# Nanobody variants against ribosome hibernation promoting factor

The target was ribosome hibernation promoting factor from Wohlfahrtiimonas.

Target sequence: MNINITGDGLELTAAIQEHVKERLSKIERHRDQITQVDVVLSVENKRQKAEISMNVPHTADINAEATTDDLYVSIDEAVNKLEKQYLKMKDKAMTLQRQRQEHEKEVRETDEE

Starting nanobody (VHH), numbered sequentially along the chain: QWQLVESGGGLVQAGGSLRLSCTASGFTVSSNTMGWYRQTAGNEREWVAAITSSDGTIYADSVKGRFTISRDNAKNTVYLQMNSLKPEDTAVYYCAAEIRDESRGNLLVLYWGQGTPVTVSS

Here is the predicted structure of the unmutated complex.
């Protein structure tokens, strides 16, 4: 998993970078196929924003963002939203595949009659 | 003006403990992410721990479970409790703050203290 971090209005400290990498490592443990994660951090006074874009092959890109007055909290919230979106998308895909398989089975049984 | 003053460094035997202190002036430790870094001769400063303005704590893997960062807002002071010390922990320890530098357009920068040396003997 490639993680690219860019910042606007801040120096990217080791603390910031390690926090991002540590939080994202929890998502990696649930996936074998995440190829790219792009993180954009922006600081303008009390608006400390984290935007995360995750590329998962064969699916739409997953995006999440959060803005708070603590950049580290914003990172946590953005990662939590990202994981929640992924799990929701995964559950939806599983349900549709099960429904499609059931429909295909019903069609085949009808055709054999 | 901003000032960070570290204390509590010294010589300690492996397996021992030390508590470092960092007192801030010119800004509040409660409103800023505060951190500890360390540096050995010939190397870049290595991040050790941070405490955020929301009291979140973050640790480098090399110190997790052994070091604890904390803050006393009434004393405007940040602490690093270092337990189970190893010779590899020998370094000059620096307190640092993530604060806005008005001279650089309010860019969020890392501001450094003077350092306190720690030696862990085997």

Every statement about binding rests on a predicted score for a modelled interface, so structures and outcomes alike were computed rather than measured.

## Arginine in place of Ser53

With arginine in place of Ser53 in CDR2, the variant scored far above the starting design and became the current lead. Serine had formed a hydrogen bond with the target's Asp70. Arginine lay against that residue, formed salt bridges with it and the neighboring Asp69, and hydrogen-bonded to the Asp69 backbone. A long, positively charged side chain probably suited this acidic loop better than a short, neutral one.

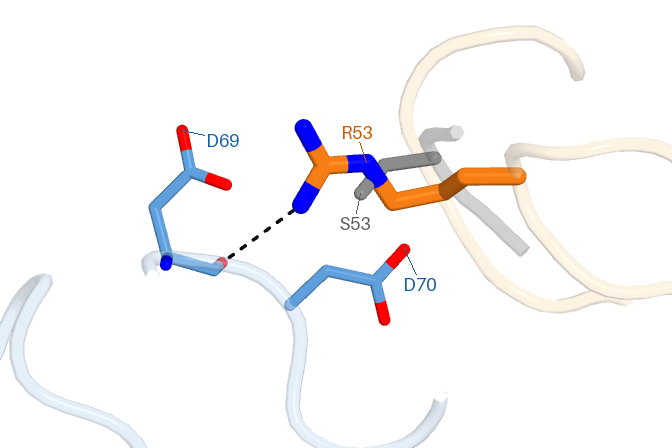
Arginine (orange) in place of Ser53 (gray), with the target's Asp69 and Asp70 in blue. In every panel, a dashed line is a polar contact in that particular model; the text counts only contacts that most of the models share.

## Isoleucine in place of Glu98

Isoleucine in place of Glu98 in CDR3 was predicted to diminish binding greatly, and the mutation was dropped. Glutamate had hydrogen-bonded to the target's Thr13 and Tyr72 while resting against Ile16 and Tyr72. The variant could not be placed reliably on the target, so its contacts were unknown. Isoleucine's side chain cannot accept hydrogen bonds, which may account for the loss.

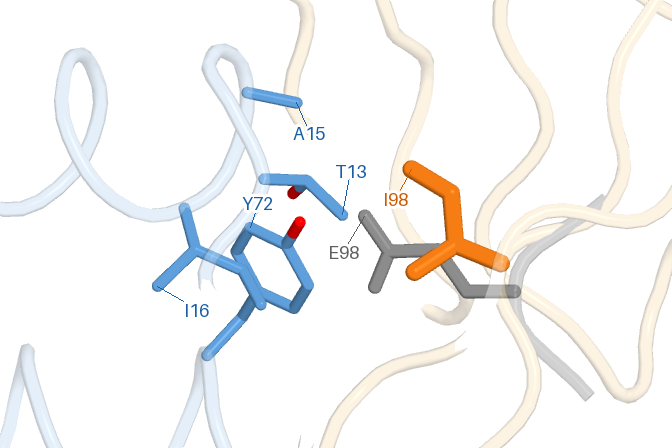
Isoleucine in place of Glu98, overlaid on the earlier design's pose beside target residues Thr13, Ala15, Ile16 and Tyr72.

## Threonine in place of Leu108

Threonine in place of Leu108 in CDR3 ranked lower than the current lead and was not kept. Leucine had touched the target's Leu10 and Val43, and its backbone had hydrogen-bonded to those of Gly9 and Glu11. Threonine preserved all of this except the Val43 contact, and the binder's Arg100 also lost touch with target Asn45. The shorter, more polar side chain probably covered the hydrophobic patch less well.

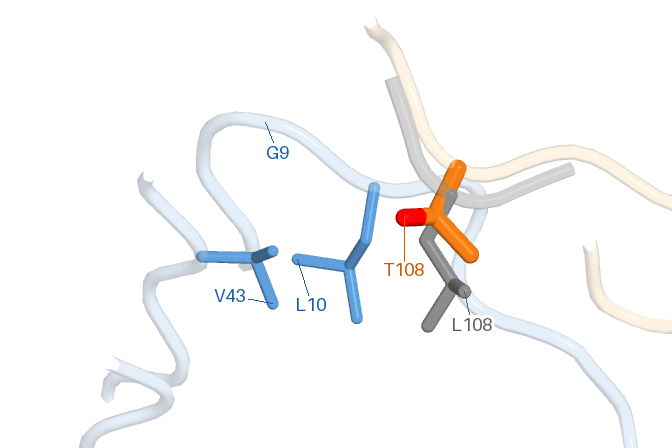
Threonine in place of Leu108, with the target's Gly9, Leu10 and Val43.

## Tyrosine in place of Leu108

Predicted affinity was lower with tyrosine in place of Leu108, so the current lead stood. Like leucine, tyrosine met the target's Leu10 and Val43 and kept the backbone pairing with Gly9 and Glu11. The contacts did not explain the decline, although a rigid ring might fit this surface less comfortably.

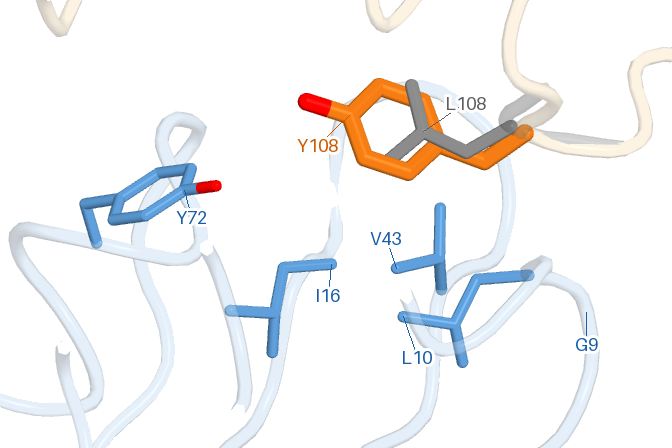
Tyrosine in place of Leu108, among target residues Gly9, Leu10, Ile16, Val43 and Tyr72.

## Aspartate in place of Glu98

Aspartate in place of Glu98 was strongly disfavored by the calculation and was set aside. Glutamate had hydrogen-bonded to the target's Thr13 and Tyr72, whereas the variant yielded no dependable model of the complex. Aspartate carries the same charge on a side chain one carbon shorter. Together with the isoleucine result, this suggested that the position needed both a hydrogen-bond acceptor and the length to deliver it.

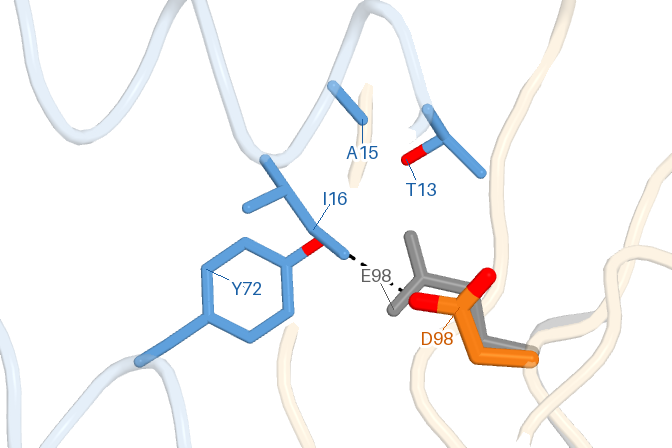
Aspartate in place of Glu98, with the target's Thr13, Ala15, Ile16 and Tyr72.

## Tryptophan in place of Leu108

The variant with tryptophan in place of Leu108 scored below the current lead, and leucine stayed. Tryptophan retained the backbone hydrogen bonds to the target's Gly9 and Glu11 and the contacts with Leu10 and Val43. Elsewhere, the binder's Arg100 no longer touched target Asn45. The bulky ring may have disturbed CDR3, though tyrosine had ranked lower without that change.

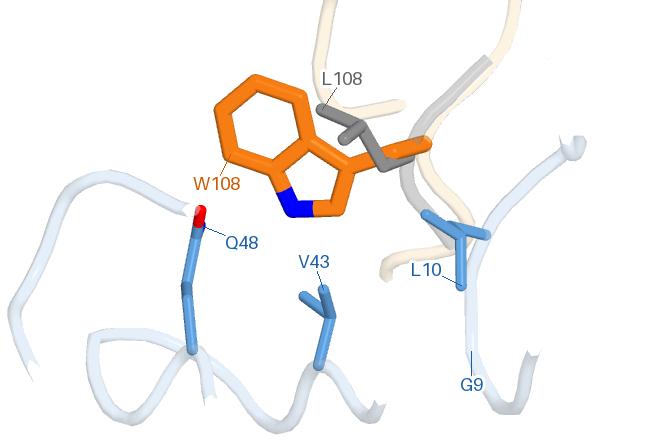
Tryptophan in place of Leu108, beside target residues Gly9, Leu10, Val43 and Gln48.

## Aspartate in place of Leu110

Aspartate in place of Leu110 in CDR3 ranked far lower than the current lead and was discarded. Leucine had lain against the target's Glu11 and Thr13, with a backbone hydrogen bond to Glu11. Aspartate kept only the Thr13 contact, and the binder's Arg53 lost its salt bridge to target Asp69.

Some changes looked helpful: binder Arg104 paired with target Glu11, binder Arg100 hydrogen-bonded to the target's Asn45 backbone, and binder Asp61 was no longer near the like charge of target Glu18. These were apparently outweighed by exchanging a hydrophobic side chain for a negative one beside Glu11.

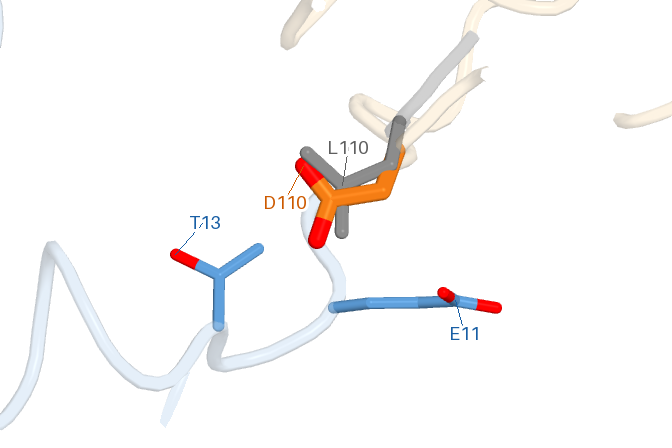
Aspartate in place of Leu110, with the target's Glu11 and Thr13.

## Phenylalanine in place of Leu108

Phenylalanine in place of Leu108 was predicted to diminish binding and was not carried forward. The backbone pairing with the target's Gly9 and Glu11 survived, as did the Leu10 contact, but the Val43 contact disappeared. Since tyrosine and tryptophan had reached Val43 and still ranked lower, ring shape seemed a likelier common cause than that contact alone.

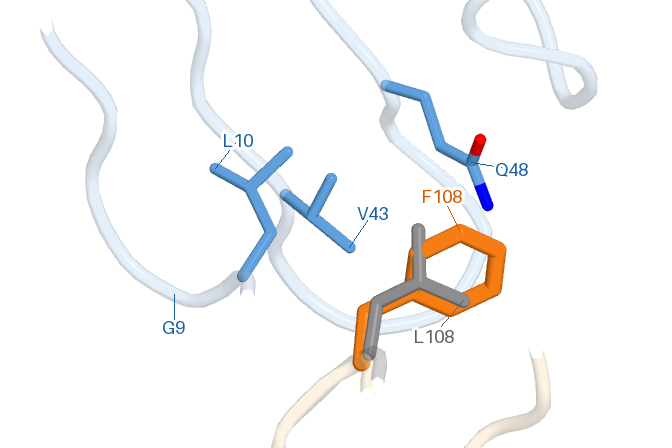
Phenylalanine in place of Leu108, near target residues Gly9, Leu10, Val43 and Gln48.

## Lysine in place of Val109

Lysine in place of Val109 in CDR3 scored about level with the current lead, which remained unchanged. Valine had only grazed the target's Glu11. Lysine made fuller contact with it, and the binder's Arg100 gained a hydrogen bond to the backbone of target Asn45. Despite their opposite charges, lysine and Glu11 formed no salt bridge, which may be why the mutation mattered so little.

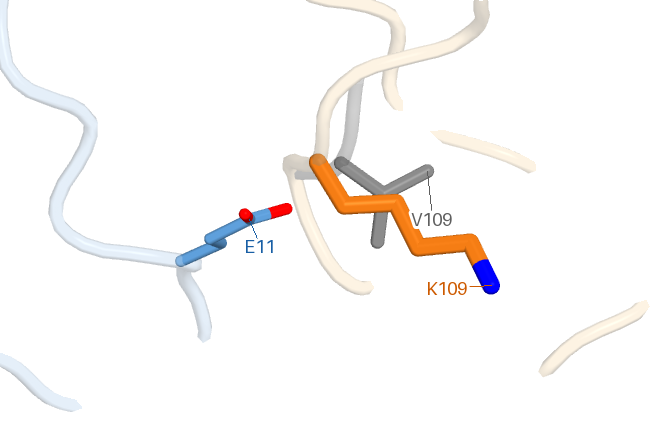
Lysine in place of Val109, next to the target's Glu11.

## Threonine in place of Ile58

The calculation disfavored threonine in place of Ile58 in CDR2, and the current lead kept isoleucine. That side chain had nestled against the target's helical residues Glu18, His19 and Tyr72, whereas threonine only brushed His19 and Glu22. Binder Arg100 gained a hydrogen bond to the target's Asn45 backbone, and binder Asp61 no longer sat close to target Glu18. The loss of nonpolar packing probably cost more than those changes returned.

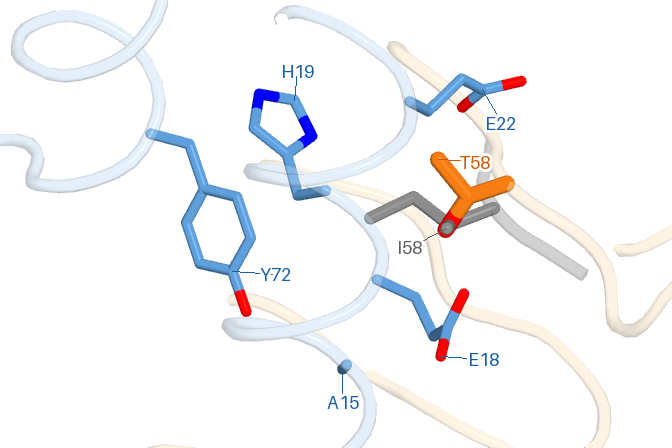
Threonine in place of Ile58, with target residues Ala15, Glu18, His19, Glu22 and Tyr72.

## Arginine in place of Leu107

Arginine in place of Leu107 in CDR3 was predicted to boost binding, and this variant, which also carried Arg53, became the current lead. Arginine preserved leucine's contacts with the target's Gly9 and Leu10 and added a hydrogen bond to the Leu10 backbone. Its hydrocarbon stem plausibly stood in for leucine while its polar tip engaged the loop. Binder Arg100 also gained the hydrogen bond to the target's Asn45 backbone, but that bond had appeared in earlier variants that ranked no higher.

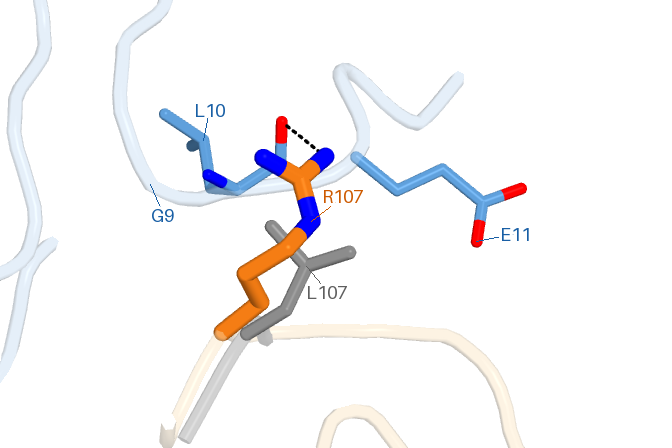
Arginine in place of Leu107, along the target's Gly9, Leu10 and Glu11.

## Leucine in place of Arg100

Predicted affinity was essentially unchanged with leucine in place of Arg100 in CDR3, and the mutation was not adopted. Leucine still touched the target's Asn45 but gave up arginine's hydrogen bond to its backbone, while the binder's Asn106 settled against Asn45. Either the bond contributed little or the new packing made up for it.

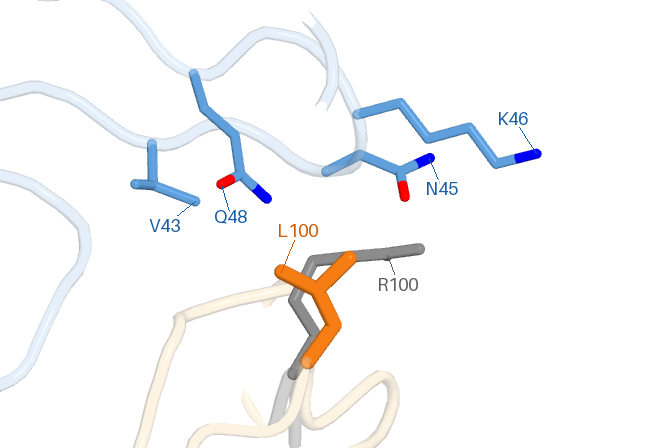
Leucine in place of Arg100, with target residues Val43, Asn45, Lys46 and Gln48.

## Asparagine in place of Thr33

Asparagine in place of Thr33 in CDR1 scored below the current lead and was dropped. Both side chains leaned on the target's Tyr72, and asparagine added a hydrogen bond to Asp70, so the contacts did not account for the result. Threonine's compact, branched shape may simply have sat better beside the ring.

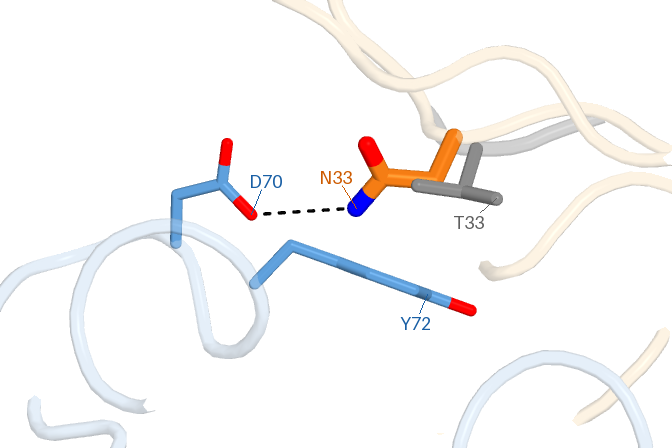
Asparagine in place of Thr33, beside the target's Asp70 and Tyr72.

## Leucine in place of Thr52

With leucine in place of Thr52 in CDR2, the variant ranked about the same as the current lead, and threonine was retained. Either residue contacted the target's Tyr72. With leucine present, however, binder Ile58 lost its own contact with that ring, and binder Arg100 lost its hydrogen bond to target Asn45. The larger side chain may have redistributed the packing around Tyr72 without adding to it.

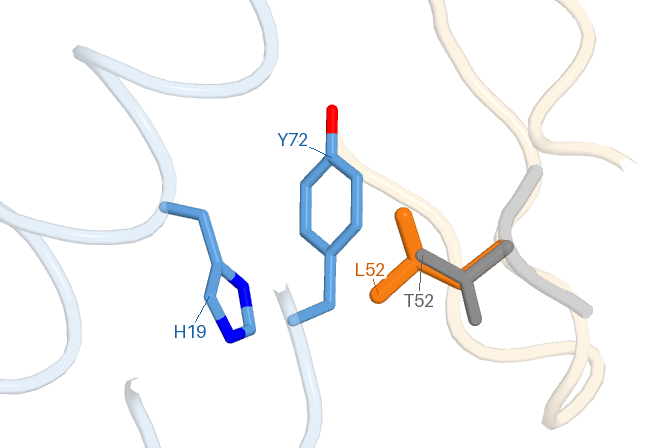
Leucine in place of Thr52, with the target's His19 and Tyr72.

## Arginine in place of Leu108

Arginine in place of Leu108 was neither favored nor disfavored by the calculation, so the current lead stood. Arginine kept the backbone pairing with the target's Gly9 and Glu11 and the contacts with Leu10 and Val43. It also reached Leu71 and hydrogen-bonded to Gln48. Its flexible chain may have followed the surface better than the aromatic rings had, with the cost of partly burying a charge offsetting the added contacts.

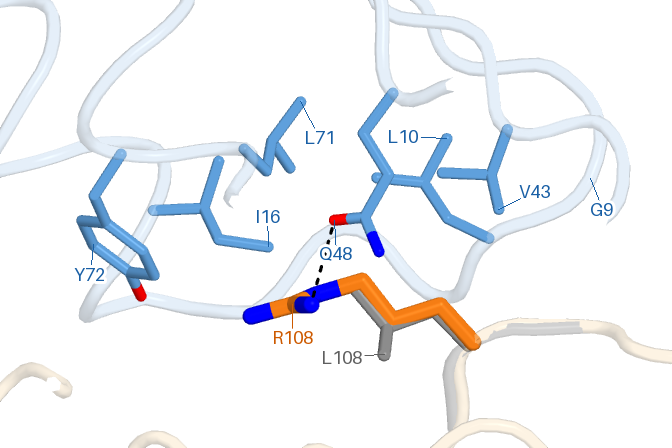
Arginine in place of Leu108, among target residues including Leu10, Val43, Gln48 and Leu71.

## Aspartate in place of Glu98, with Arg107 present

Aspartate in place of Glu98, now in the design carrying Arg107, scored far below the current lead and was rejected. Glutamate had contacted the target's Thr13, Ile16 and Tyr72, hydrogen-bonding to the threonine and the tyrosine. Once again, the shorter side chain left the binder's placement uncertain. The gain at position 107 apparently could not make up for glutamate's lost reach.

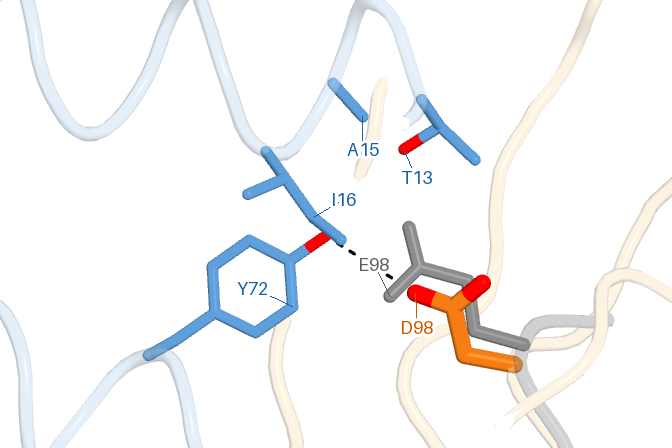
Aspartate in place of Glu98, shown with target residues Thr13, Ala15, Ile16 and Tyr72.

## Leucine in place of Arg53

Predicted affinity was far lower with leucine in place of Arg53, and arginine stayed. In the current lead, arginine had formed a salt bridge with the target's Asp69, hydrogen-bonded to its backbone and rested against Asp70. Leucine kept only the Asp70 contact, and binder Leu110 no longer lay against target Glu11. As both serine and leucine ranked far lower, charge and hydrogen bonding probably mattered more here than bulk.

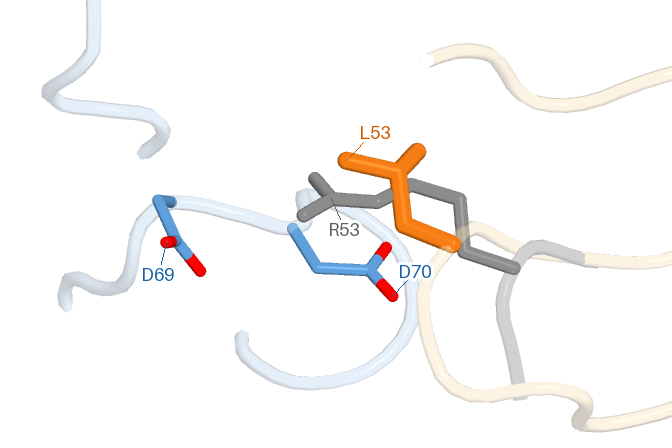
Leucine in place of Arg53, with the target's Asp69 and Asp70.

## The final design

The best design overall carried arginine in place of Ser53 and arginine in place of Leu107. It ranked far higher than the starting nanobody, and its interface was predicted with confidence.

Final sequence: QWQLVESGGGLVQAGGSLRLSCTASGFTVSSNTMGWYRQTAGNEREWVAAITRSDGTIYADSVKGRFTISRDNAKNTVYLQMNSLKPEDTAVYYCAAEIRDESRGNRLVLYWGQGTPVTVSS

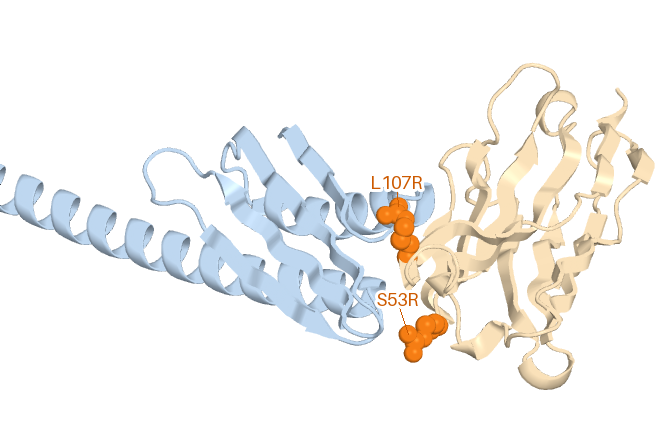
The whole final complex, with the target in pale blue, the binder in pale orange and the changed side chains, Arg53 and Arg107, as orange spheres.

## What this target wants from a binder

The predictions depended most on binder positions 53, 98 and 110. They favored arginine at 53 facing the target's acidic Asp69 and Asp70, glutamate at 98 reaching Thr13 and Tyr72, and hydrophobic leucine at 110 against Glu11 and Thr13.

Along the target's loop from Gly9 to Glu11, they favored backbone pairing with CDR3, arginine at binder position 107, and leucine or, about equally, arginine at 108. Around the target's Tyr72, they preferred the binder's Ile58 and Thr33. Binder positions 52, 100 and 109 each tolerated the one alternative tried.

The changes to avoid, by these calculations, were a neutral residue at 53, a shorter or nonpolar one at 98, an acid at 110, an aromatic ring or threonine at 108, a small polar residue at 58, and asparagine at 33. Added contacts alone did not ensure higher predicted affinity. The favored mutations kept hold of their existing target partners while adding polar interactions with the target's loops.